Student: The target is a bacterial NIPSNAP domain-containing protein: MDLSAIVQDIHRLNHQLELFERKYGVMSYTFYESYISGEEPGNDAWVLDFEKWAGLYEVWRDRQQAYEDAVQHIREEQPSLSKVIQAVAA

The starting nanobody, numbered sequentially along its chain, is: QVQLQESGGGLVQAGGSLRLSCAASGRNPNILVAGWFRQAPGTEREFVAAINLKNGRTYYADSVKGRFTISIDKAKNTVYLQMNSLKPEDTAVYYCAATDLDGTDPDYYYWGQGTQVTVSS

The two are predicted to dock like this:
Amino acid sequence: MDLSAIVQDIHRLNHQLELFERKYGVMSYTFYESYISGEEPGNDAWVLDFEKWAGLYEVWRDRQQAYEDAVQHIREEQPSLSKVIQAVAA
Amino acid sequence: QVQLQESGGGLVQAGGSLRLSCAASGRNPNILVAGWFRQAPGTEREFVAAINLKNGRTYYADSVKGRFTISIDKAKNTVYLQMNSLKPEDTAVYYCAATDLDGTDPDYYYWGQGTQVTVSS
Repeated sequence: MDLSAIVQDIHRLNHQLELFERKYGVMSYTFYESYISGEEPGNDAWVLDFEKWAGLYEVWRDRQQAYEDAVQHIREEQPSLSKVIQAVAA
Repeated sequence: QVQLQESGGGLVQAGGSLRLSCAASGRNPNILVAGWFRQAPGTEREFVAAINLKNGRTYYADSVKGRFTISIDKAKNTVYLQMNSLKPEDTAVYYCAATDLDGTDPDYYYWGQGTQVTVSS
């Protein structure tokens, strides 16, 4: 996956996470800490939302790691930000 | 674009078992969450079970814990609900629901048409 595609995915995932944050009134990392601790939803109506929210958050973290890995690989060949930007634009 | 089709419903005696299937079709869907819901006549649709396909966690309504098991065959894009120790109160139309990574609306879910489960006493 090229760097530009990873960045676009991250932005799409940020938007989906923001919609849950607005709906439930907490930031995704706060929700996710409670989720991984095993806290069950207080309302069965939230179950699909909370599983989707957690899954989106985990995919978002994977994309962050993919971005870091892709940038590191480019830096090994082209060690400045300007050259990284030029390589992506090519 | 994702279409969900349930199967495996039918008539069974109390104490019996059924396995429901929910096959996802369409373009190579990237399903993130799948679940089962049920609706008996005169009631609202109620949650039964869910599975998170990213991390494998499952969640069950209290009324089915220990009796029902949700699982997935990723190669077949099919979600299952194994229903054991069935009771007359499990009688309902069972619906499969799913969501994918490509949706922009967090409240949007694909739904199947439903499969009837009838448990006789």

Tutor: All structures and outcomes here are computed predictions, with nothing measured in a lab.

Student: What happens with Val33Arg, Thr99Tyr and Leu101Glu in the binder?

Tutor: This mutant is predicted to impair binding severely. Originally, Val33 and Thr99 rest against target Lys52, and Leu101 against target Val59. Larger side chains may crowd that lysine, but there is no reliable pose to confirm it.

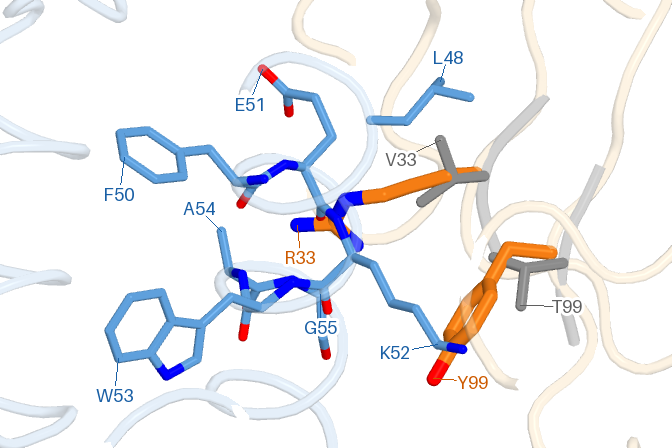
Val33Arg and Thr99Tyr overlaid on the earlier pose near target Glu51 and Lys52, with old side chains gray, new ones orange and target residues blue. The close-ups each come from a single predicted structure, whose polar contacts are dashed; only those that persist from model to model count as bonds in the text.

Student: And Gly103Leu, Thr104Asp and Pro106Tyr, in CDR3?

Tutor: Predicted binding is essentially unchanged. Leu103 gains packing around target Leu13, Asp104 pairs with target Arg12, and Tyr106 meets target His15 and Leu19. However, binder positions 105 and 106 lose backbone hydrogen bonds to target Lys52, perhaps cancelling the gains.

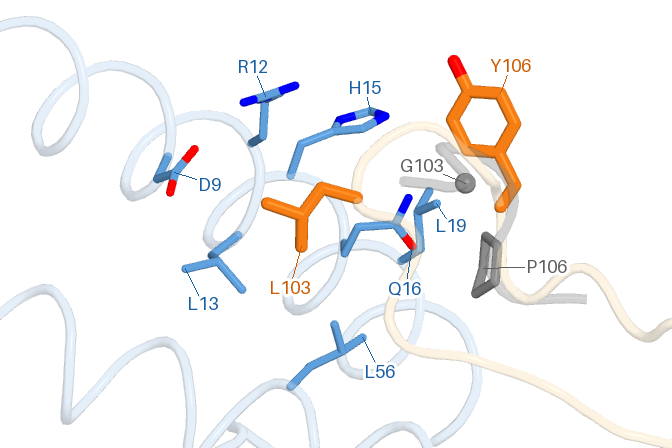
Pro106Tyr and Gly103Leu with target Arg12, Leu13, His15 and Leu19.

Student: What about Leu32Ser, Thr99Ser and Asp102Tyr?

Tutor: They are expected to hurt. Leu32, in CDR1, covers target Lys52, Gly55 and Leu56, while Asp102 only grazes target Arg12. The small serines may sacrifice packing, though this mutant's placement is uncertain.

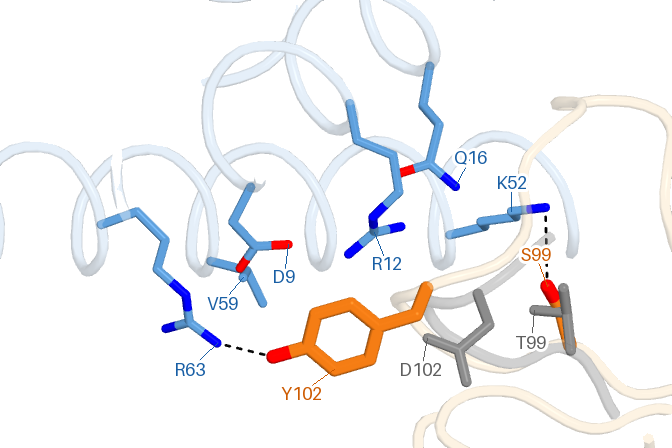
Thr99Ser and Asp102Tyr with target Arg12, Gln16 and Lys52.

Student: How do Thr99Val, Asp105Leu and Tyr109Leu fare?

Tutor: They are predicted to improve binding, and this mutant becomes the parent sequence. Val99 trades a hydrogen bond to target Lys52 for added packing on Leu48. Leu109 also touches target Leu48, but loses tyrosine's bonds to Asp49. Leu105 settles against target Gln16, Leu19, Phe20 and Lys52, a partly greasy patch that plausibly suits leucine better than aspartate. The binder backbone at 101 and 103 now bonds to that lysine. No change can be credited alone.

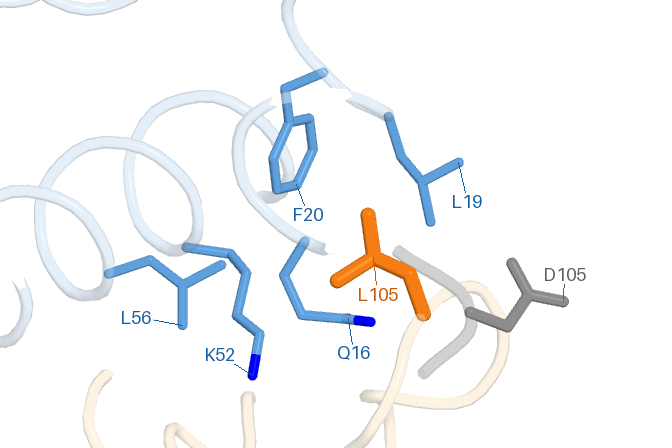
Asp105Leu with target Gln16, Leu19, Phe20 and Lys52.

Student: What follows from Tyr59Arg, Leu101Gln and Tyr108Leu?

Tutor: Binding is expected to suffer badly. In the parent sequence, Tyr59 hydrogen-bonds to target Glu51, Tyr108 to target Asp49, and Leu101 lies on target Gly55 and Leu56. Losing rings that both pack and bond may matter, but no dependable pose emerges.

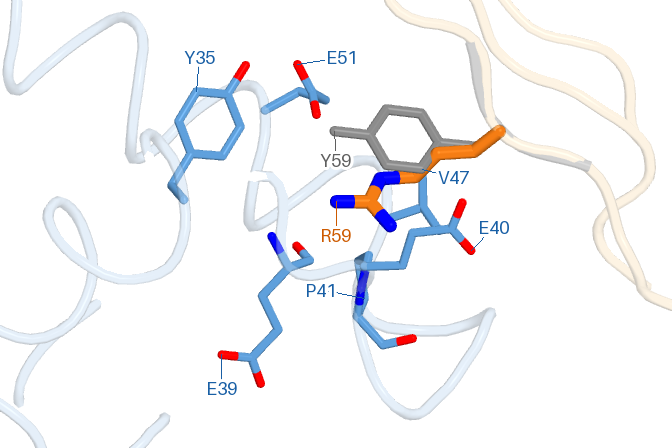
Tyr59Arg overlaid on the earlier pose near target Pro41, Val47 and Glu51.

Student: And Lys54Ala, Leu105Arg and Tyr108Phe?

Tutor: These are predicted to impair binding greatly. They remove Lys54's salt bridge to target Glu58 and Tyr108's hydroxyl, and put a charge where leucine meets target Leu19 and Phe20. Without a trustworthy pose, any could be responsible.

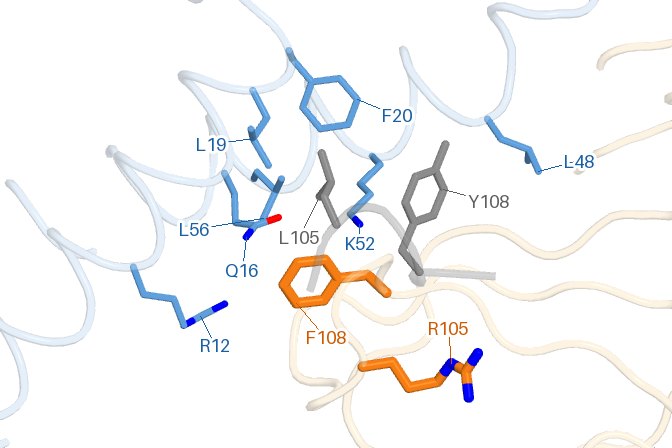
Tyr108Phe and Leu105Arg with target Leu19, Phe20, Leu48 and Lys52.

Student: What do Asp100Tyr, Thr104Ile and Leu105Tyr do?

Tutor: They are expected to hurt considerably. The binder shifts, with Ile104 reaching target Val59 and Tyr105 leaving leucine's patch for target Asp9, Leu13 and Val59. Binder positions 100 and 101 lose their backbone bonds to target Lys52, which the new contacts apparently cannot replace.

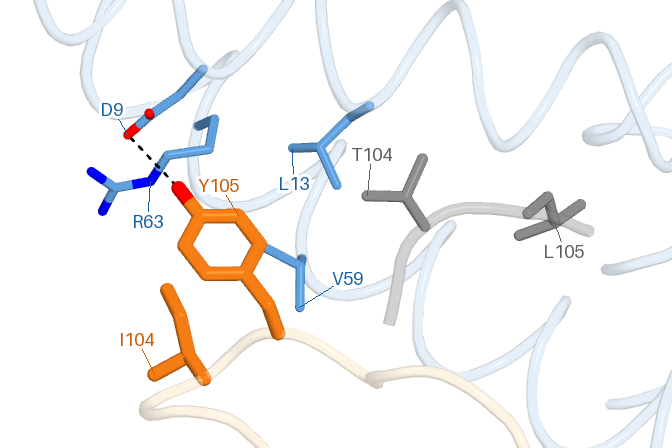
Leu105Tyr and Thr104Ile near target Asp9, Leu13 and Val59, with the old binder overlaid on the new pose.

Student: What about Val33Thr?

Tutor: It is expected to help, and joins the parent sequence. Valine simply rests against target Glu51. Threonine keeps that contact and adds a hydrogen bond, probably because it offers the carboxylate a hydroxyl without extra bulk. Binder Arg57 also gains a bond to the backbone of target Gly38.

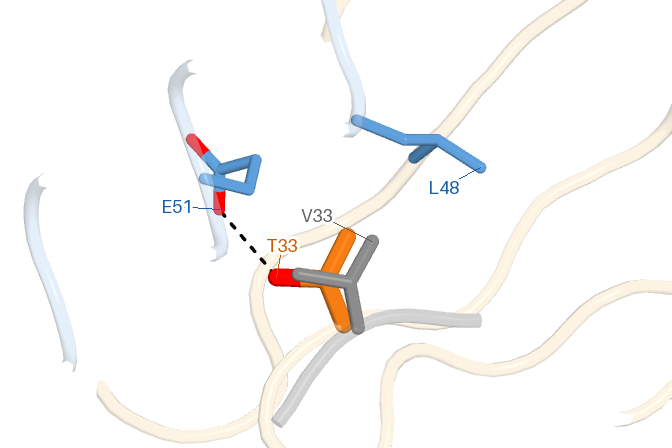
Val33Thr with target Leu48 and Glu51.

Student: And Asn52Thr, Gly103Arg and Tyr108Glu?

Tutor: This combination is predicted to impair binding sharply. Beforehand, binder Asn52, Gly103 and Tyr108 bond to target Glu51, Lys52 and Asp49, respectively. Glutamate might be repelled by that aspartate, although the new contacts cannot be assigned.

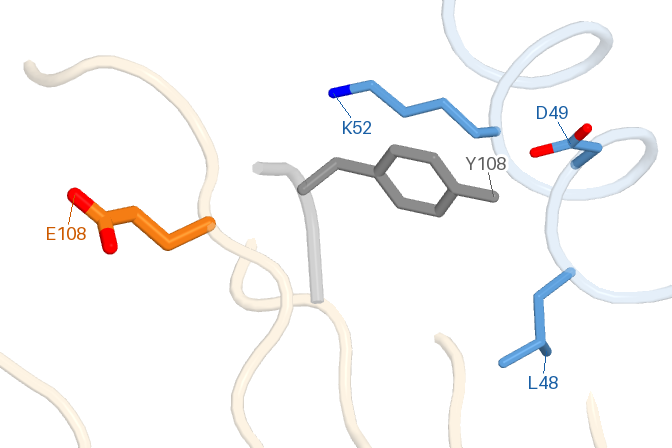
Tyr108Glu overlaid on the earlier pose near target Leu48, Asp49 and Lys52.

Student: How about Val99Ala, Asp100Trp and Leu109Gly?

Tutor: Expect them to hurt badly. Val99 and Leu109 both lean on target Leu48, so trimming them probably uncovers it. Tryptophan might also disturb position 100's backbone bond to target Lys52. The pose is too uncertain to tell.

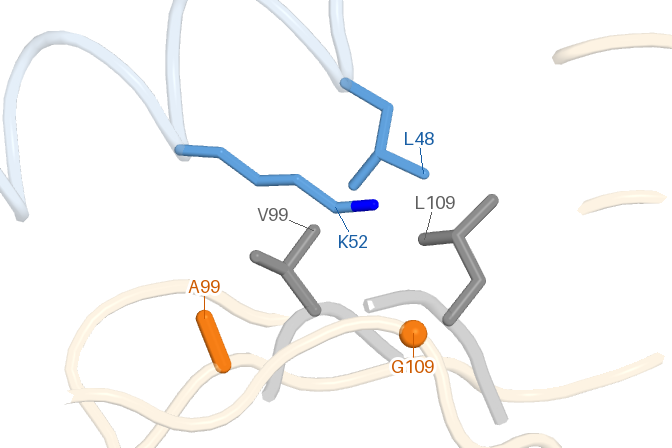
Val99Ala and Leu109Gly with target Leu48 and Lys52.

Student: What does Gly103Leu do alone?

Tutor: It is predicted to impair binding severely. Glycine's backbone bonds to target Lys52, whereas leucine reaches for target Asp9 and Leu13. Binder Asp100 and Leu101 also release the lysine, and Leu105 leaves target Leu19. The new side chain seems to pull the loop out of place.

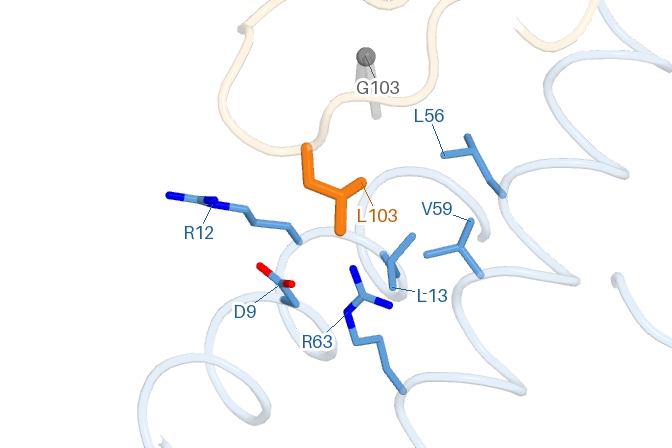
Gly103Leu near target Asp9 and Leu13, with the old binder overlaid on the new pose.

Student: And Pro29Ser, Arg57Lys and Tyr108Asp?

Tutor: Together they are expected to hurt greatly. Binder position 29 makes no lasting contact either way. Lys57 exchanges arginine's bonds to the target backbone at Tyr35, Gly38 and Glu39 for a salt bridge with Glu40. Asp108 loses tyrosine's hold on target Leu48 and Asp49, and the binder backbone at 101 and 103 lets go of target Lys52.

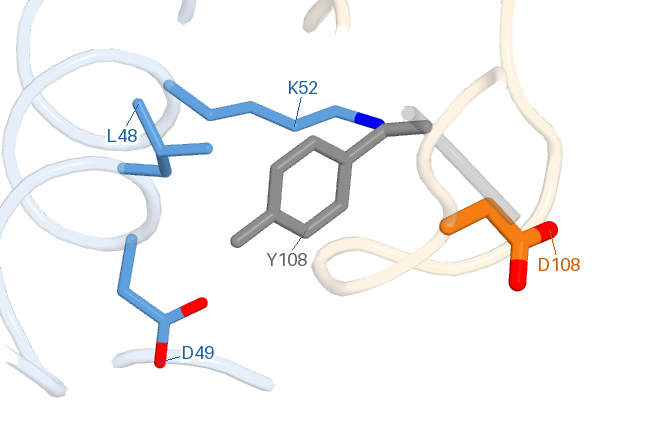
Tyr108Asp with target Leu48, Asp49 and Lys52.

Student: What about Leu32Asn, Gly103Leu and Thr104Pro?

Tutor: This mutant is predicted to improve binding and becomes the parent sequence. Where Leu32 only brushes the target, Asn32 bonds to the backbone of target Glu51. Pro104, like threonine, hardly touches target Gln16. Yet Leu103 now keeps the backbone bond to target Lys52, so its effect depends on its companions. Proline may restrain the loop.

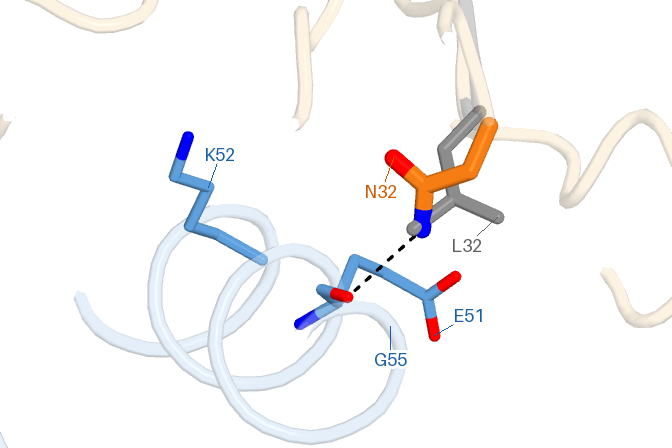
Leu32Asn with target Glu51, Lys52 and Gly55.

Student: How do Tyr59Ser, Leu101Ala and Leu109Ile fare?

Tutor: A large impairment of binding is predicted. Ser59 loses tyrosine's contacts with target Pro41, Val47 and Glu51. Ala101 keeps its backbone bond but stops packing against target Lys52 and Gly55, while Ile109 still meets target Leu48. Lost side-chain coverage is the likely cost.

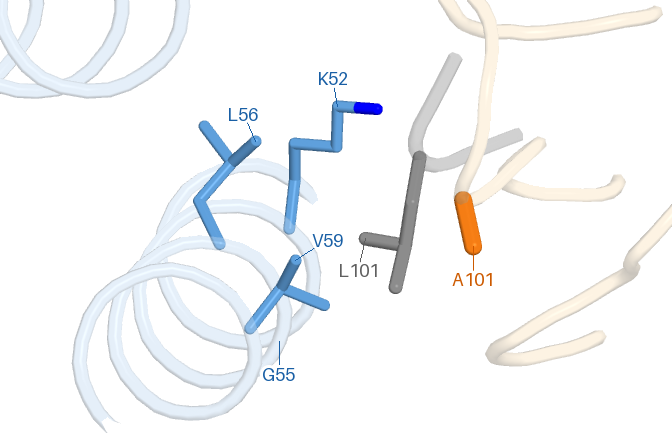
Leu101Ala with target Lys52, Gly55 and Leu56.

Student: And Tyr59Phe, Leu101Tyr and Asp102Leu?

Tutor: They are expected to hurt substantially. Phe59 retains packing but cannot hydrogen-bond to target Glu51. Tyr101 adds contact with target Val59, position 102 stays peripheral, and Tyr108 loses a bond to target Leu48's backbone. The missing hydroxyl may contribute, but these contacts hardly explain so large a drop.

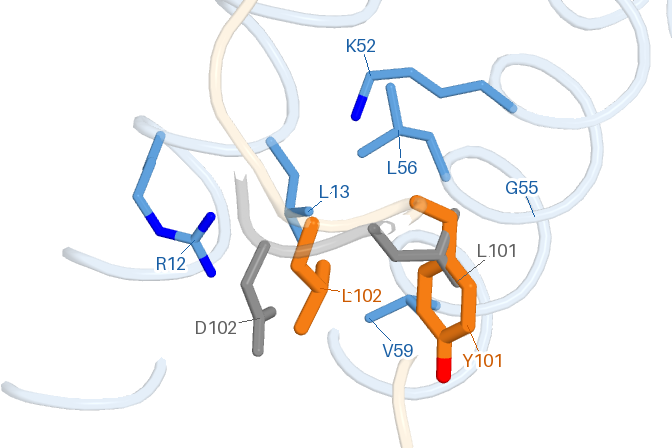
Leu101Tyr and Asp102Leu with target Leu13, Lys52 and Val59.

Student: What happens with Pro104Ser?

Tutor: It is predicted to impair binding. Neither residue makes much contact, yet binder Asp100 and Leu101 lose their bonds to target Lys52, and Leu103 moves toward target Asp9 and Arg12. This resembles Gly103Leu alone, suggesting that proline's rigid ring holds the loop in shape.

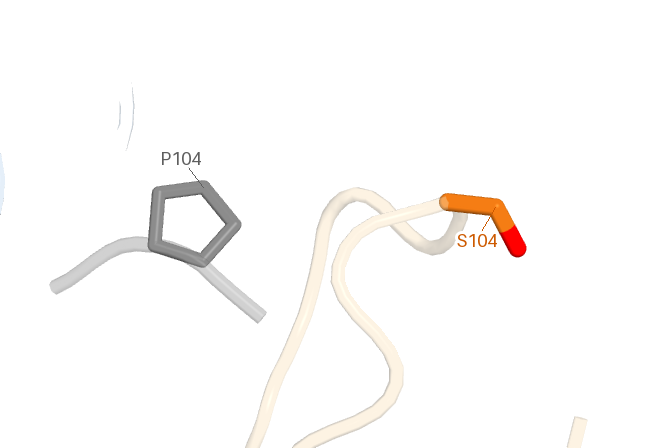
Pro104Ser, with the old binder overlaid on the new pose and no target residue near enough to draw.

Student: How about Thr33Tyr, Leu101His and Leu105Phe?

Tutor: These are expected to hurt severely. The binder repositions: Tyr33 lies on target Val47, Leu48 and Glu51, His101 switches from target Lys52 to Glu51, and Phe105 leaves target Leu19 and Phe20. Binder positions 32, 33 and 52 all lose their bonds to that glutamate. The rings may be too bulky for the earlier fit.

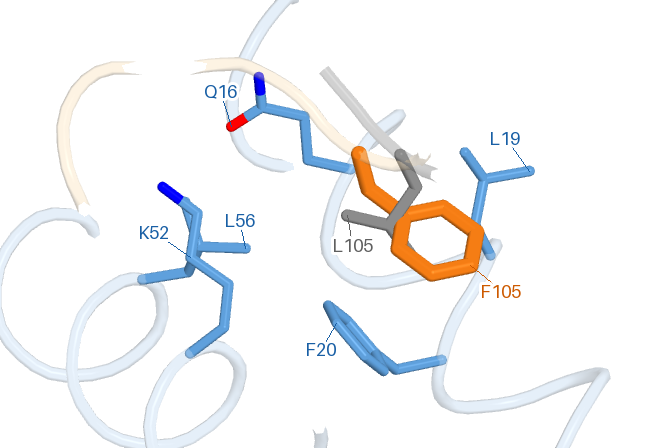
Leu105Phe with target Gln16, Leu19 and Phe20.

Student: And Tyr59Asn, Leu101Ile and Tyr108Trp?

Tutor: They are predicted to impair binding greatly. Asn59 retains only target Val47, while Ile101 reproduces leucine's contacts. Trp108 packs where tyrosine does but lacks its hydrogen bonds to target Leu48 and Asp49. The replaced tyrosines are the likelier causes, though neither is isolated.

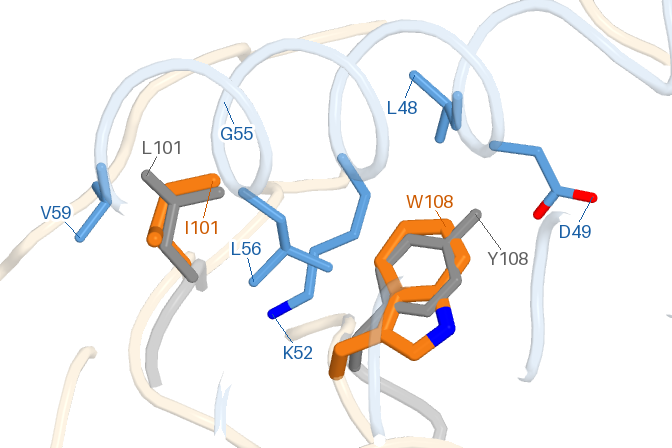
Leu101Ile and Tyr108Trp with target Leu48, Asp49, Lys52 and Gly55.

Student: Which design comes out best overall?

Tutor: The one carrying Leu32Asn, Val33Thr, Thr99Val, Gly103Leu, Thr104Pro, Asp105Leu and Tyr109Leu, which is predicted to bind far better than the start: QVQLQESGGGLVQAGGSLRLSCAASGRNPNINTAGWFRQAPGTEREFVAAINLKNGRTYYADSVKGRFTISIDKAKNTVYLQMNSLKPEDTAVYYCAAVDLDLPLPDYLYWGQGTQVTVSS

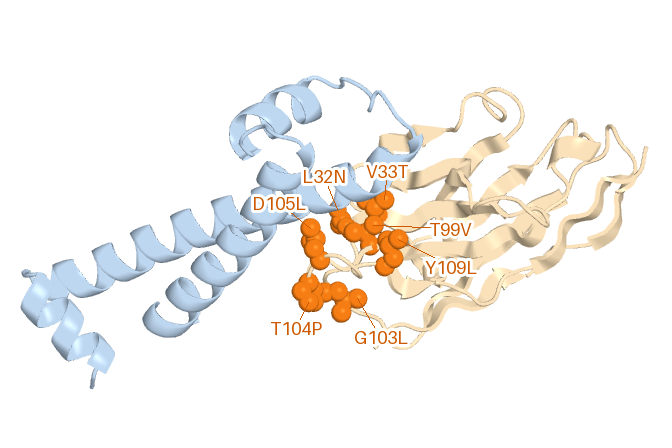
The final complex, with the target pale blue, the binder pale orange and changed side chains as orange spheres.

Student: So what does this target want from a binder?

Tutor: The predictions favor a CDR3 that presents its backbone at 100, 101 and 103 to target Lys52, apparently supported by Pro104 when 103 is leucine. They favor moderately sized hydrophobic side chains: Leu105 against target Leu19 and Phe20, and Val99 and Leu109 joining framework Phe37 around target Leu48.

Around target Glu51, they favor neutral hydrogen-bond donors, namely binder Asn32, Thr33, Asn52 and Tyr59. Binder Arg57 reaches the target's loop backbone, and Tyr108 both packs and bonds at target Leu48 and Asp49. Every mutant replacing Tyr59 or Tyr108 fares much worse, though always alongside other changes.

The predictions argue against trimming the hydrophobic contacts, putting bulky or charged residues at 33 or 105, and gaining peripheral contacts at the expense of the backbone bonds to target Lys52.